Reshaping a minibinder against a Uma2 family endonuclease

The target was a Uma2 family endonuclease from Emticicia, possibly a single domain of the full protein. Its binding site spanned a helix, neighboring strands and the loops around them.

Target sequence: MVMTTEKWTYSDMLAKLPAESRYEIRNYNLIDMPSPTEKHQELQFKLTLLLGNHIVANKLGKFYQAPFDVILDEGNTVQPDLLFVSNENKEIIKERGVFGAPDLMIEIVSKGSIIRDYVEKKEDYEKFGIKEYWIIDPQNKFIQIFSLESNKYKPYSSADGEESLSVKSIVLTGFELQWSDLFE

Starting minibinder, 64 residues: MADDDSERLSDRYFRFLLREFEEAKDDGDDEDVEAYYYLALQFNRDMKGTFKLDDFFDDFDFRR

Predicted complex (target, then binder):
């Protein structure tokens, strides 16, 4: 018996999968994305309103929500819950997706994605040079922001509703998000 | 950005990981226990061994 492992590139996704596919690729491995829960949808909507209003009002750049592909290289394609591309970086935006490193990526954690979001995506986004990474954790009611310093992610801002009540962004100039805006 | 510094934010994140590990253990969620333990190991490696993991995890015995 011969066992083979199929390698996936972004080109393979385009050729073999439906145009509205909900898959990611990590190091040439296809990853099936679970359907979002009601809580995930609620948080994504709140974040879109709060961040979108700020970005539009201040003309900071382009903001997108999933589904929308971010092609980091041929073997790494992700669909972050939310992403921001600054005005100076807009050339990476194409009709089918973002081809390169956005300035900000946001993931809303689900129960089955702790390692994926806290470890794998953090490592990958650091490697590909995404300047700021937000983890929104509804199970723990926690917000963690990492910023890229000397090619390494460092904790930059966090909120838990007790020790800290808000977070700030480097990339989204002037933006402050209250913990209570997401977690009532 | 005078309200938070790098060491304080790193300590806060590490304490979050420890808290969630403990909570998962109390809830009997073995998958989450393993995940947060791995996260603490990974973060401490990134921080060049700043945190003494043996002091925090030697007290937790899943089996006894």
């Amino acid at each position: 018996m011969v066992m083979t492992t199929e390698k996936w590139t972004y080109s393979d996704m385009l050729a073999k999968l439906p145009a509205e596919s909900r898959y990611e690729i990590r190091n040439y491995n296809l990853i099936d994305m679970p359907s979002p829960t009601e809580k995930h949808q609620e948080l994504q909507f709140k974040l879109t309103l709060l961040l979108g209003n700020h970005i539009v009002a201040n003309k900071l750049g382009k903001f997108y929500q999933a589904p929308f592909d971010v092609i980091l290289d041929e073997g790494n394609t992700v669909q972050p819950d939310l992403l921001f591309v600054s005005n100076e970086n807009k050339e990476i935006i194409k009709e089918r997706g973002v081809f390169g490193a956005p300035d900000l990526m946001i993931e809303i954690v689900s129960k089955g994605s702790i390692i994926r979001d806290y470890v794998e995506k953090k490592e990958d986004y650091e490697k590909f040079g995404i300047k700021e990474y937000w983890i929104i954790d509804p199970q723990n009611k926690f917000i963690q922001i990492f910023s890229l310093e000397s090619n390494k992610y460092k904790p930059y801002s966090s909120a838990d509703g007790e020790e800290s009540l808000s977070v700030k962004s480097i990339v989204l100039t002037g933006f402050e998000l209250q913990w209570s805006d997401l977690f009532e | 950005m005078a309200d938070d510094d790098s060491e304080r934010l790193s300590d806060r994140y590490f304490r979050f990981l420890l808290r969630e590990f403990e909570e998962a253990k109390d809830d009997g969620d073995d998958e989450d226990v393993e995940a947060y333990y791995y996260l603490a190991l990974q973060f401490n490696r990134d921080m060049k061994g700043t945190f003494k993991l043996d002091d925090f995890f030697d007290d937790f015995d899943f089996r006894r």

All structures and binding outcomes here were computed, and none was tested by experiment.

The binder began with two helices against the site. On its first helix, Leu9, Tyr13 and Phe16 covered a largely aromatic target surface that included Tyr118, Phe142, Phe146, Pro155 and Tyr156, while Arg12 and Arg15 paired with target Glu163. On its second, Ala35, Tyr36, Tyr38 and Leu39 lay along the target helix carrying Ile114, Ile115, Tyr118 and Val119. Each variant was made from the best design so far and compared with it. Swaps always came in groups, so the part played by any one of them could only be inferred.

The first variant combined Leu9→Phe, Arg12→Tyr and Asp46→Leu, and predicted binding was reduced. Binder Leu9 had rested on target Pro155 and Tyr156. Arg12 had made a hydrogen bond to target Ser158 and a salt bridge to Glu163, and Asp46, on the second helix, had paired with target Lys122 and Lys152. The variant could not be placed reliably, so its new contacts were unknown, but removing charges that complemented the target was a plausible cost.

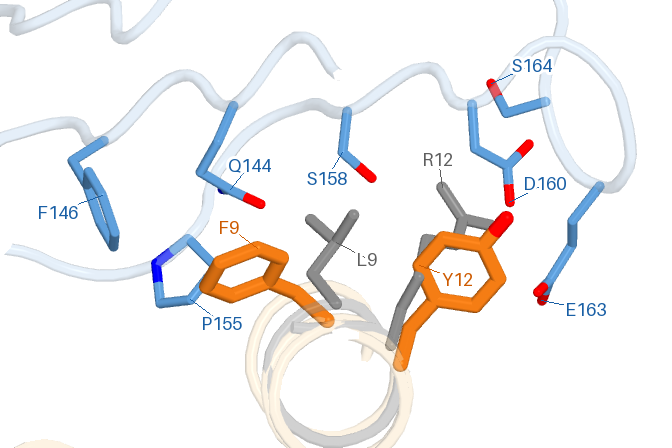
Leu9→Phe and Arg12→Tyr laid onto the earlier pose near target Pro155, Ser158 and Glu163, with old side chains gray, new ones orange and target residues blue. These views use one predicted model apiece and draw its polar contacts as dashes; the text counts only contacts that most of the models share.

Ser10→Tyr, Arg19→Tyr and Leu39→Pro gave a predicted loss. On the binder's first helix, Ser10 had only grazed target Pro155 and Arg19 had lacked a stable partner, whereas Leu39 had sat against target Tyr118 and Val119. No dependable arrangement emerged for the new complex. Proline cannot donate the backbone hydrogen bond that a helix needs, so it may have distorted the second helix where it met the target.

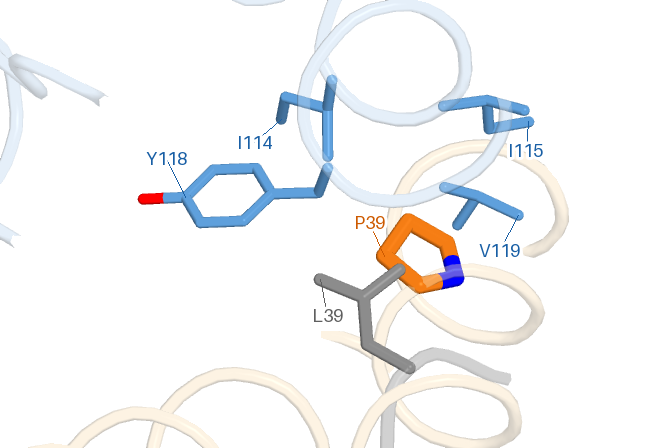
Leu39→Pro beside target Ile114, Ile115, Tyr118 and Val119.

The pair Tyr36→Gly and Gln42→Tyr was computed to be unfavorable. Binder Tyr36 had leaned on target Ile114 and hydrogen-bonded to Asn140, while Gln42, farther along the same helix, had hydrogen-bonded to target Glu123. The variant's position was uncertain. Glycine offers no side chain for packing and tends to loosen helices, and a rigid tyrosine may have fitted poorly where glutamine had been.

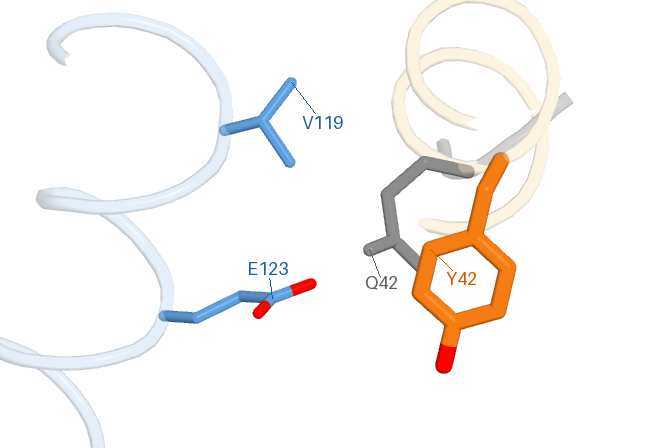
Gln42→Tyr with target Val119 and Glu123.

With Leu9→Val and Arg12→Asn, predicted binding was reduced. Both swaps shortened side chains on the first helix, and the model did not settle on a trustworthy placement. Valine may have fallen short of target Pro155 and Tyr156, and neutral asparagine could not replace the salt bridge to target Glu163. Both residues also favor helices less than those they replaced.

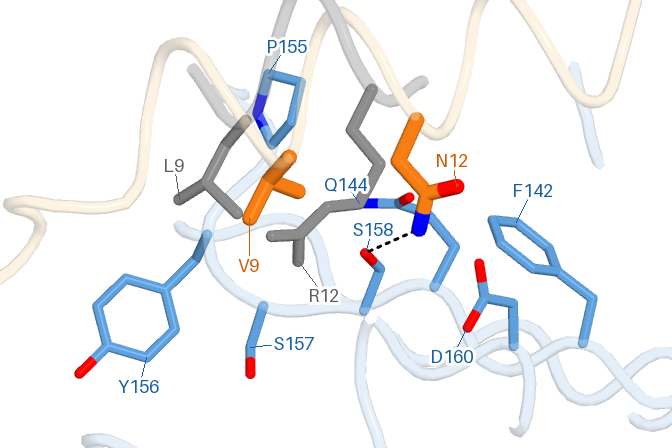
Leu9→Val and Arg12→Asn near target Pro155, Tyr156 and Ser158.

Tyr13→Leu, Asp29→Glu and Ala35→Lys together brought a large predicted loss. Binder Tyr13 had nestled among target Tyr118, Gln144 and Phe146, the loop residue Asp29 had paired with target Lys111, and Ala35 had fitted against target Ile114 and Ile115. The new contacts could not be established. Since glutamate kept the negative charge, the likelier causes were the missing aromatic ring and a long, charged lysine facing hydrophobic isoleucines.

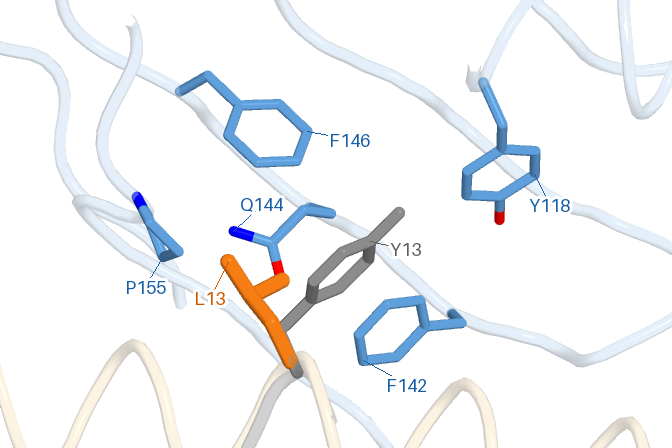
Tyr13→Leu laid onto the earlier pose among target Tyr118, Phe142, Gln144 and Phe146.

A variant carrying Arg12→Thr, Tyr36→Lys and Gln42→Arg was computed to be unfavorable. It had no well-defined position on the target. Threonine lacked the charge and reach that had served target Glu163, and lysine removed the ring that had covered target Ile114. Arginine at binder position 42 could in principle have paired with target Glu123, but nothing showed that it did.

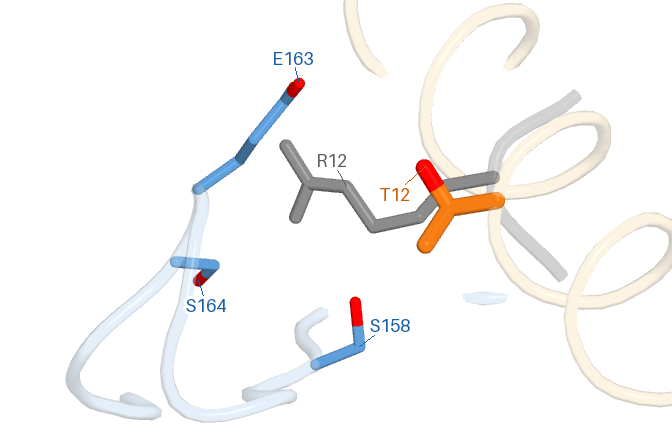
Arg12→Thr next to target Ser158, Glu163 and Ser164.

Arg12→His with Tyr13→Leu reduced predicted binding. The modelled complex was too uncertain to read for contacts. Histidine is shorter than arginine and mostly uncharged at neutral pH, which probably made it a poorer partner for target Glu163. Leucine kept binder position 13 hydrophobic but lacked the broad, flat face that tyrosine had presented to target Tyr118 and Phe146.

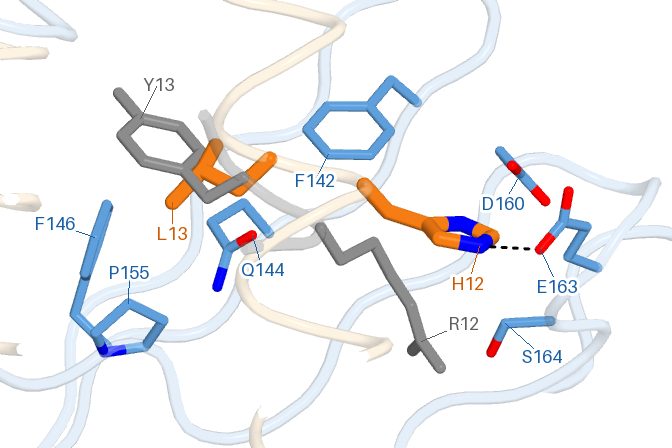
Tyr13→Leu and Arg12→His near target Phe142, Gln144, Phe146 and Glu163.

After Ser10→Lys, Asp32→Glu and Leu39→Lys, predicted binding was sharply reduced. Binder Asp32, on the second helix, had formed a salt bridge with target Lys111, and glutamate preserved that charge. Ser10 had scarcely met the target. Without a reliable structure the cause stayed open, but Lys39 was the natural suspect, because burying a charge against target Tyr118 and Val119 would be costly.

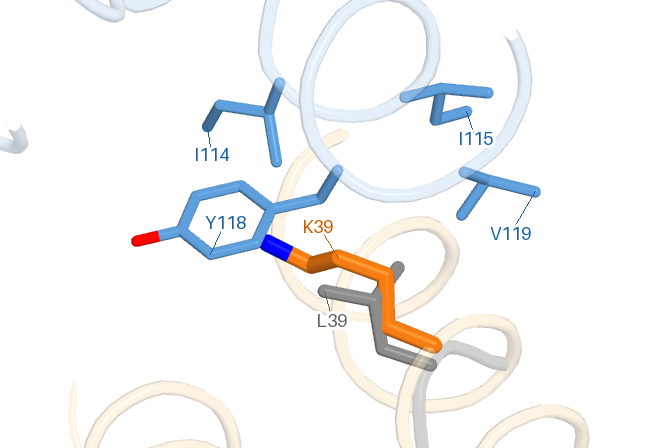
Leu39→Lys alongside target Ile114, Ile115, Tyr118 and Val119.

Leu9→Arg and Met47→Glu gave a predicted gain. Binder Arg9 still lay against target Pro155 and Tyr156, and it added hydrogen bonds to their backbone. Arginine can do both jobs because it has a hydrocarbon stem and a polar tip. On the second helix, Met47 had made no lasting contact, whereas Glu47 formed a salt bridge with target Lys154. Binder Tyr13 also picked up contact with target Pro155. Adding polar partners while preserving packing probably explained the gain, and both swaps were carried forward in the best design so far.

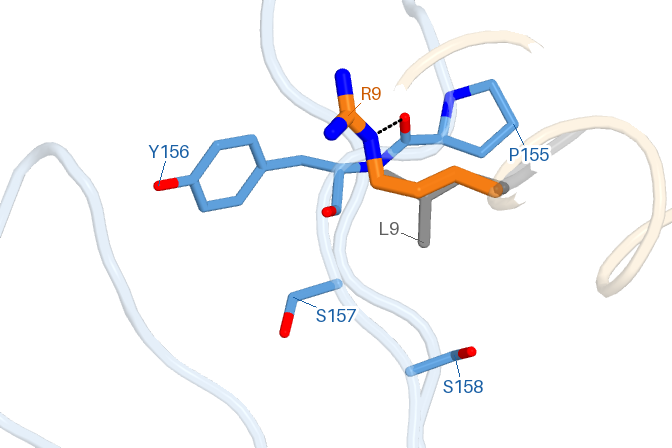
Leu9→Arg beside target Pro155, Tyr156, Ser157 and Ser158.

The combination of Tyr36→Phe, Phe43→Tyr and Asp46→Leu was computed to be strongly unfavorable. On the binder's second helix, it removed the hydroxyl that had bonded to target Asn140, added one to the ring touching target Pro155, and erased the charge facing target Lys122 and Lys152. No credible placement was found. Losing the acid may have mattered, although either ring change could also have contributed.

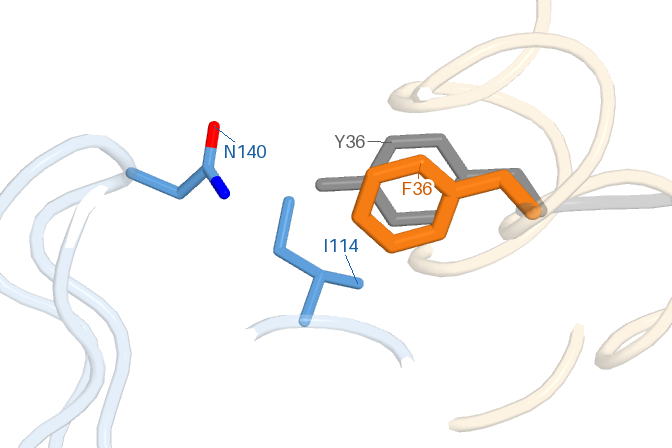
Tyr36→Phe with target Ile114 and Asn140.

With Phe16→His, Tyr38→Arg and Leu39→Val, predicted binding was greatly improved. Binder Phe16 had touched target Tyr118, Asn140 and Phe142, while His16 kept only Phe142. Arg38 lay against target Ile115, where Tyr38 had most recently met Val119, and Val39 retained leucine's contacts with target Tyr118 and Val119. Elsewhere, binder Leu17 reached target Tyr118, and binder Arg12 and Arg19 formed salt bridges with target Glu163 and Asp160 that the preceding best design lacked. Binder Asp46 lost its link to target Lys152. Smaller side chains at 16 and 39 may have let the helices settle differently, though the contacts did not clearly explain so large a gain. All three swaps were kept.

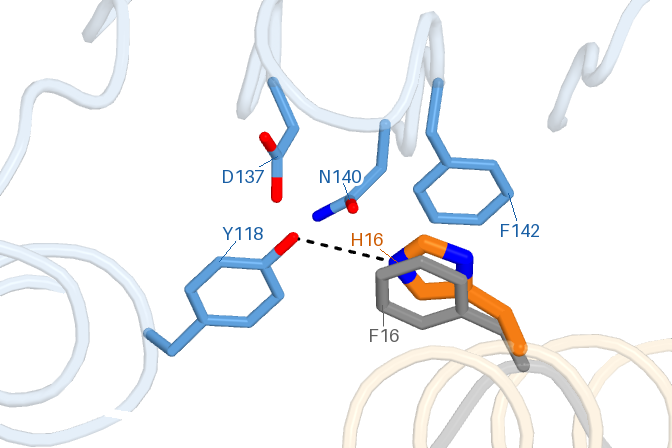
Phe16→His among target Tyr118, Asp137, Asn140 and Phe142.

Arg9→Val, Tyr13→Ile and Arg38→Leu produced a large predicted loss. The binder shifted on the target. Val9 gave up arginine's packing and its hydrogen bond to the target Tyr156 backbone, landing instead by target Ser158, Asp160 and Ser164. Ile13 held on to target Phe142 and Gln144 but lost Tyr118, Phe146 and Pro155, and Leu38 only brushed target Ile115 and Val119. Binder Arg12 found new acidic partners in target Asp160 and Glu162, while binder Arg15 and Arg19 lost theirs. The movement suggested that the replaced side chains had helped keep the binder in register.

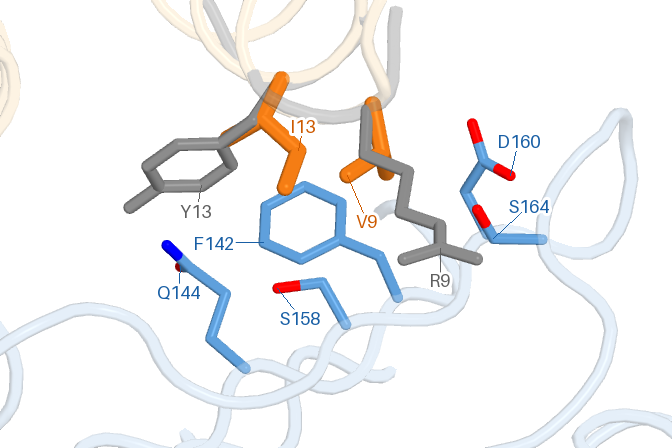
Tyr13→Ile and Arg9→Val near target Phe142, Gln144, Ser158 and Asp160, with the old binder laid onto the new pose.

His16→Arg and Ala35→Trp greatly reduced predicted binding. Binder His16 had rested on target Phe142, and Ala35 on target Ile114 and Ile115. Where the replacements sat could not be determined. Tryptophan may have been too bulky for a space that suited a methyl group, and arginine put a long, charged chain where a compact ring had been.

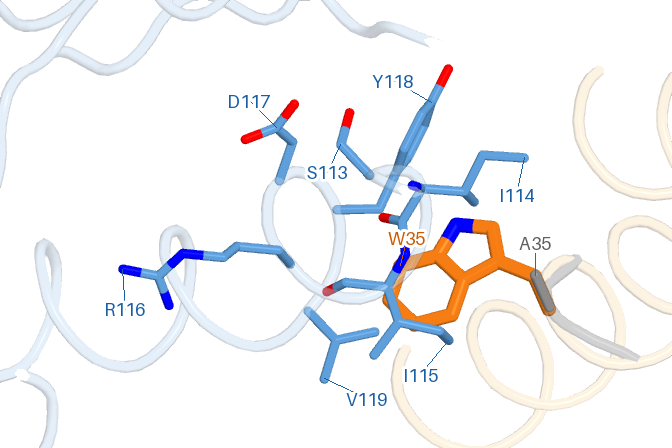
Ala35→Trp laid onto the earlier pose beside target Ile114, Ile115 and Tyr118.

His16→Phe, Arg38→Tyr and Val39→Ala left predicted binding essentially unchanged. Binder Phe16 regained target Tyr118 and Asn140 alongside Phe142, Tyr38 took over arginine's contact with target Ile115, and Ala39 hardly reached target Tyr118 and Val119. Binder Gln42 gained a hydrogen bond to the target Val119 backbone, while Leu17 and Arg19 lost their target contacts. The best design so far stayed in place. Because this variant restored the original residues at 16 and 38 without a predicted penalty, it suggested that a side chain smaller than leucine at 39 had mattered in the earlier gain.

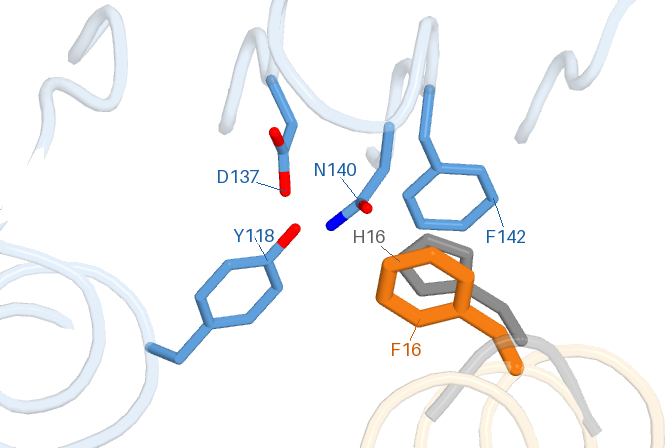
His16→Phe with target Tyr118, Asp137, Asn140 and Phe142.

Arg12→Lys, Glu20→Gln and Tyr36→Trp were together computed to be favorable. Binder Lys12 traded arginine's salt bridge with target Glu163 for hydrogen bonds to Ser158 and Ser164. Gln20, on the first helix, kept glutamate's packing and hydrogen bond with target Asn140. Trp36 covered target Ile114 and Tyr118 as tyrosine had, but without its hydrogen bonds to Asp137 and Asn140. Binder Leu17, Arg19 and Asp32 also lost contacts, so the contacts alone did not explain the gain. A broader ring at 36, or less negative charge near target Asp137, may have helped. All three swaps were kept.

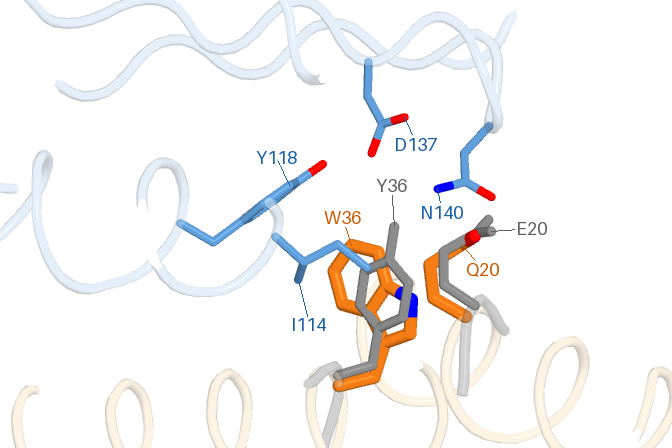
Tyr36→Trp and Glu20→Gln near target Ile114, Tyr118, Asp137 and Asn140.

That variant was the best design overall, with a confidently modelled interface and greatly improved predicted binding over the start. It carried Leu9→Arg, Arg12→Lys, Phe16→His, Glu20→Gln, Tyr36→Trp, Tyr38→Arg, Leu39→Val and Met47→Glu.

Final sequence: MADDDSERRSDKYFRHLLRQFEEAKDDGDDEDVEAWYRVALQFNRDEKGTFKLDDFFDDFDFRR

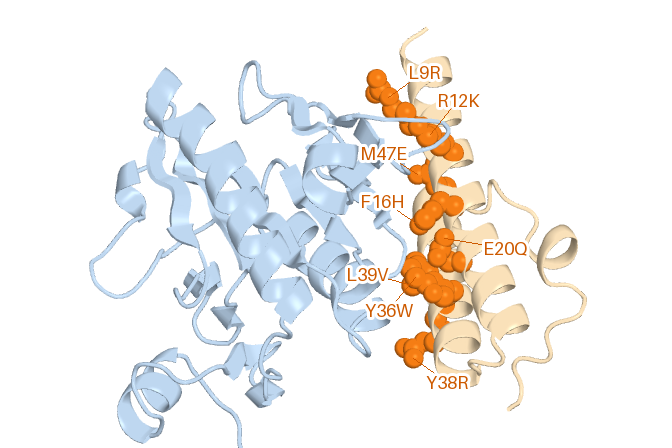
The whole final complex, with the target pale blue, the binder pale orange and side chains that differ from the start shown as orange spheres.

At the center of this interface, the predictions favored aromatic rings beside small nonpolar side chains. Binder Tyr13 spanned target Tyr118, Phe142, Gln144, Phe146 and Pro155, and either histidine or phenylalanine served at 16. Against the target helix, the preferred set was alanine at 35, tryptophan at 36 and valine or alanine at 39, with arginine or tyrosine accepted at 38.

Around that center, they favored polar groups matched to the target: arginine at binder position 9 for the target Tyr156 backbone, long positive side chains at 12 and 15 for the region around target Glu163, and a hydrogen-bonding residue at 20 for target Asn140. Acids at binder positions 29, 46 and 47 faced target Lys111, Lys122 and Lys154. The choices to avoid, each seen only alongside other swaps, were aliphatic residues at 13, large ones at 35, glycine or lysine at 36, proline or lysine at 39, and loss of the charge at 12 or 46.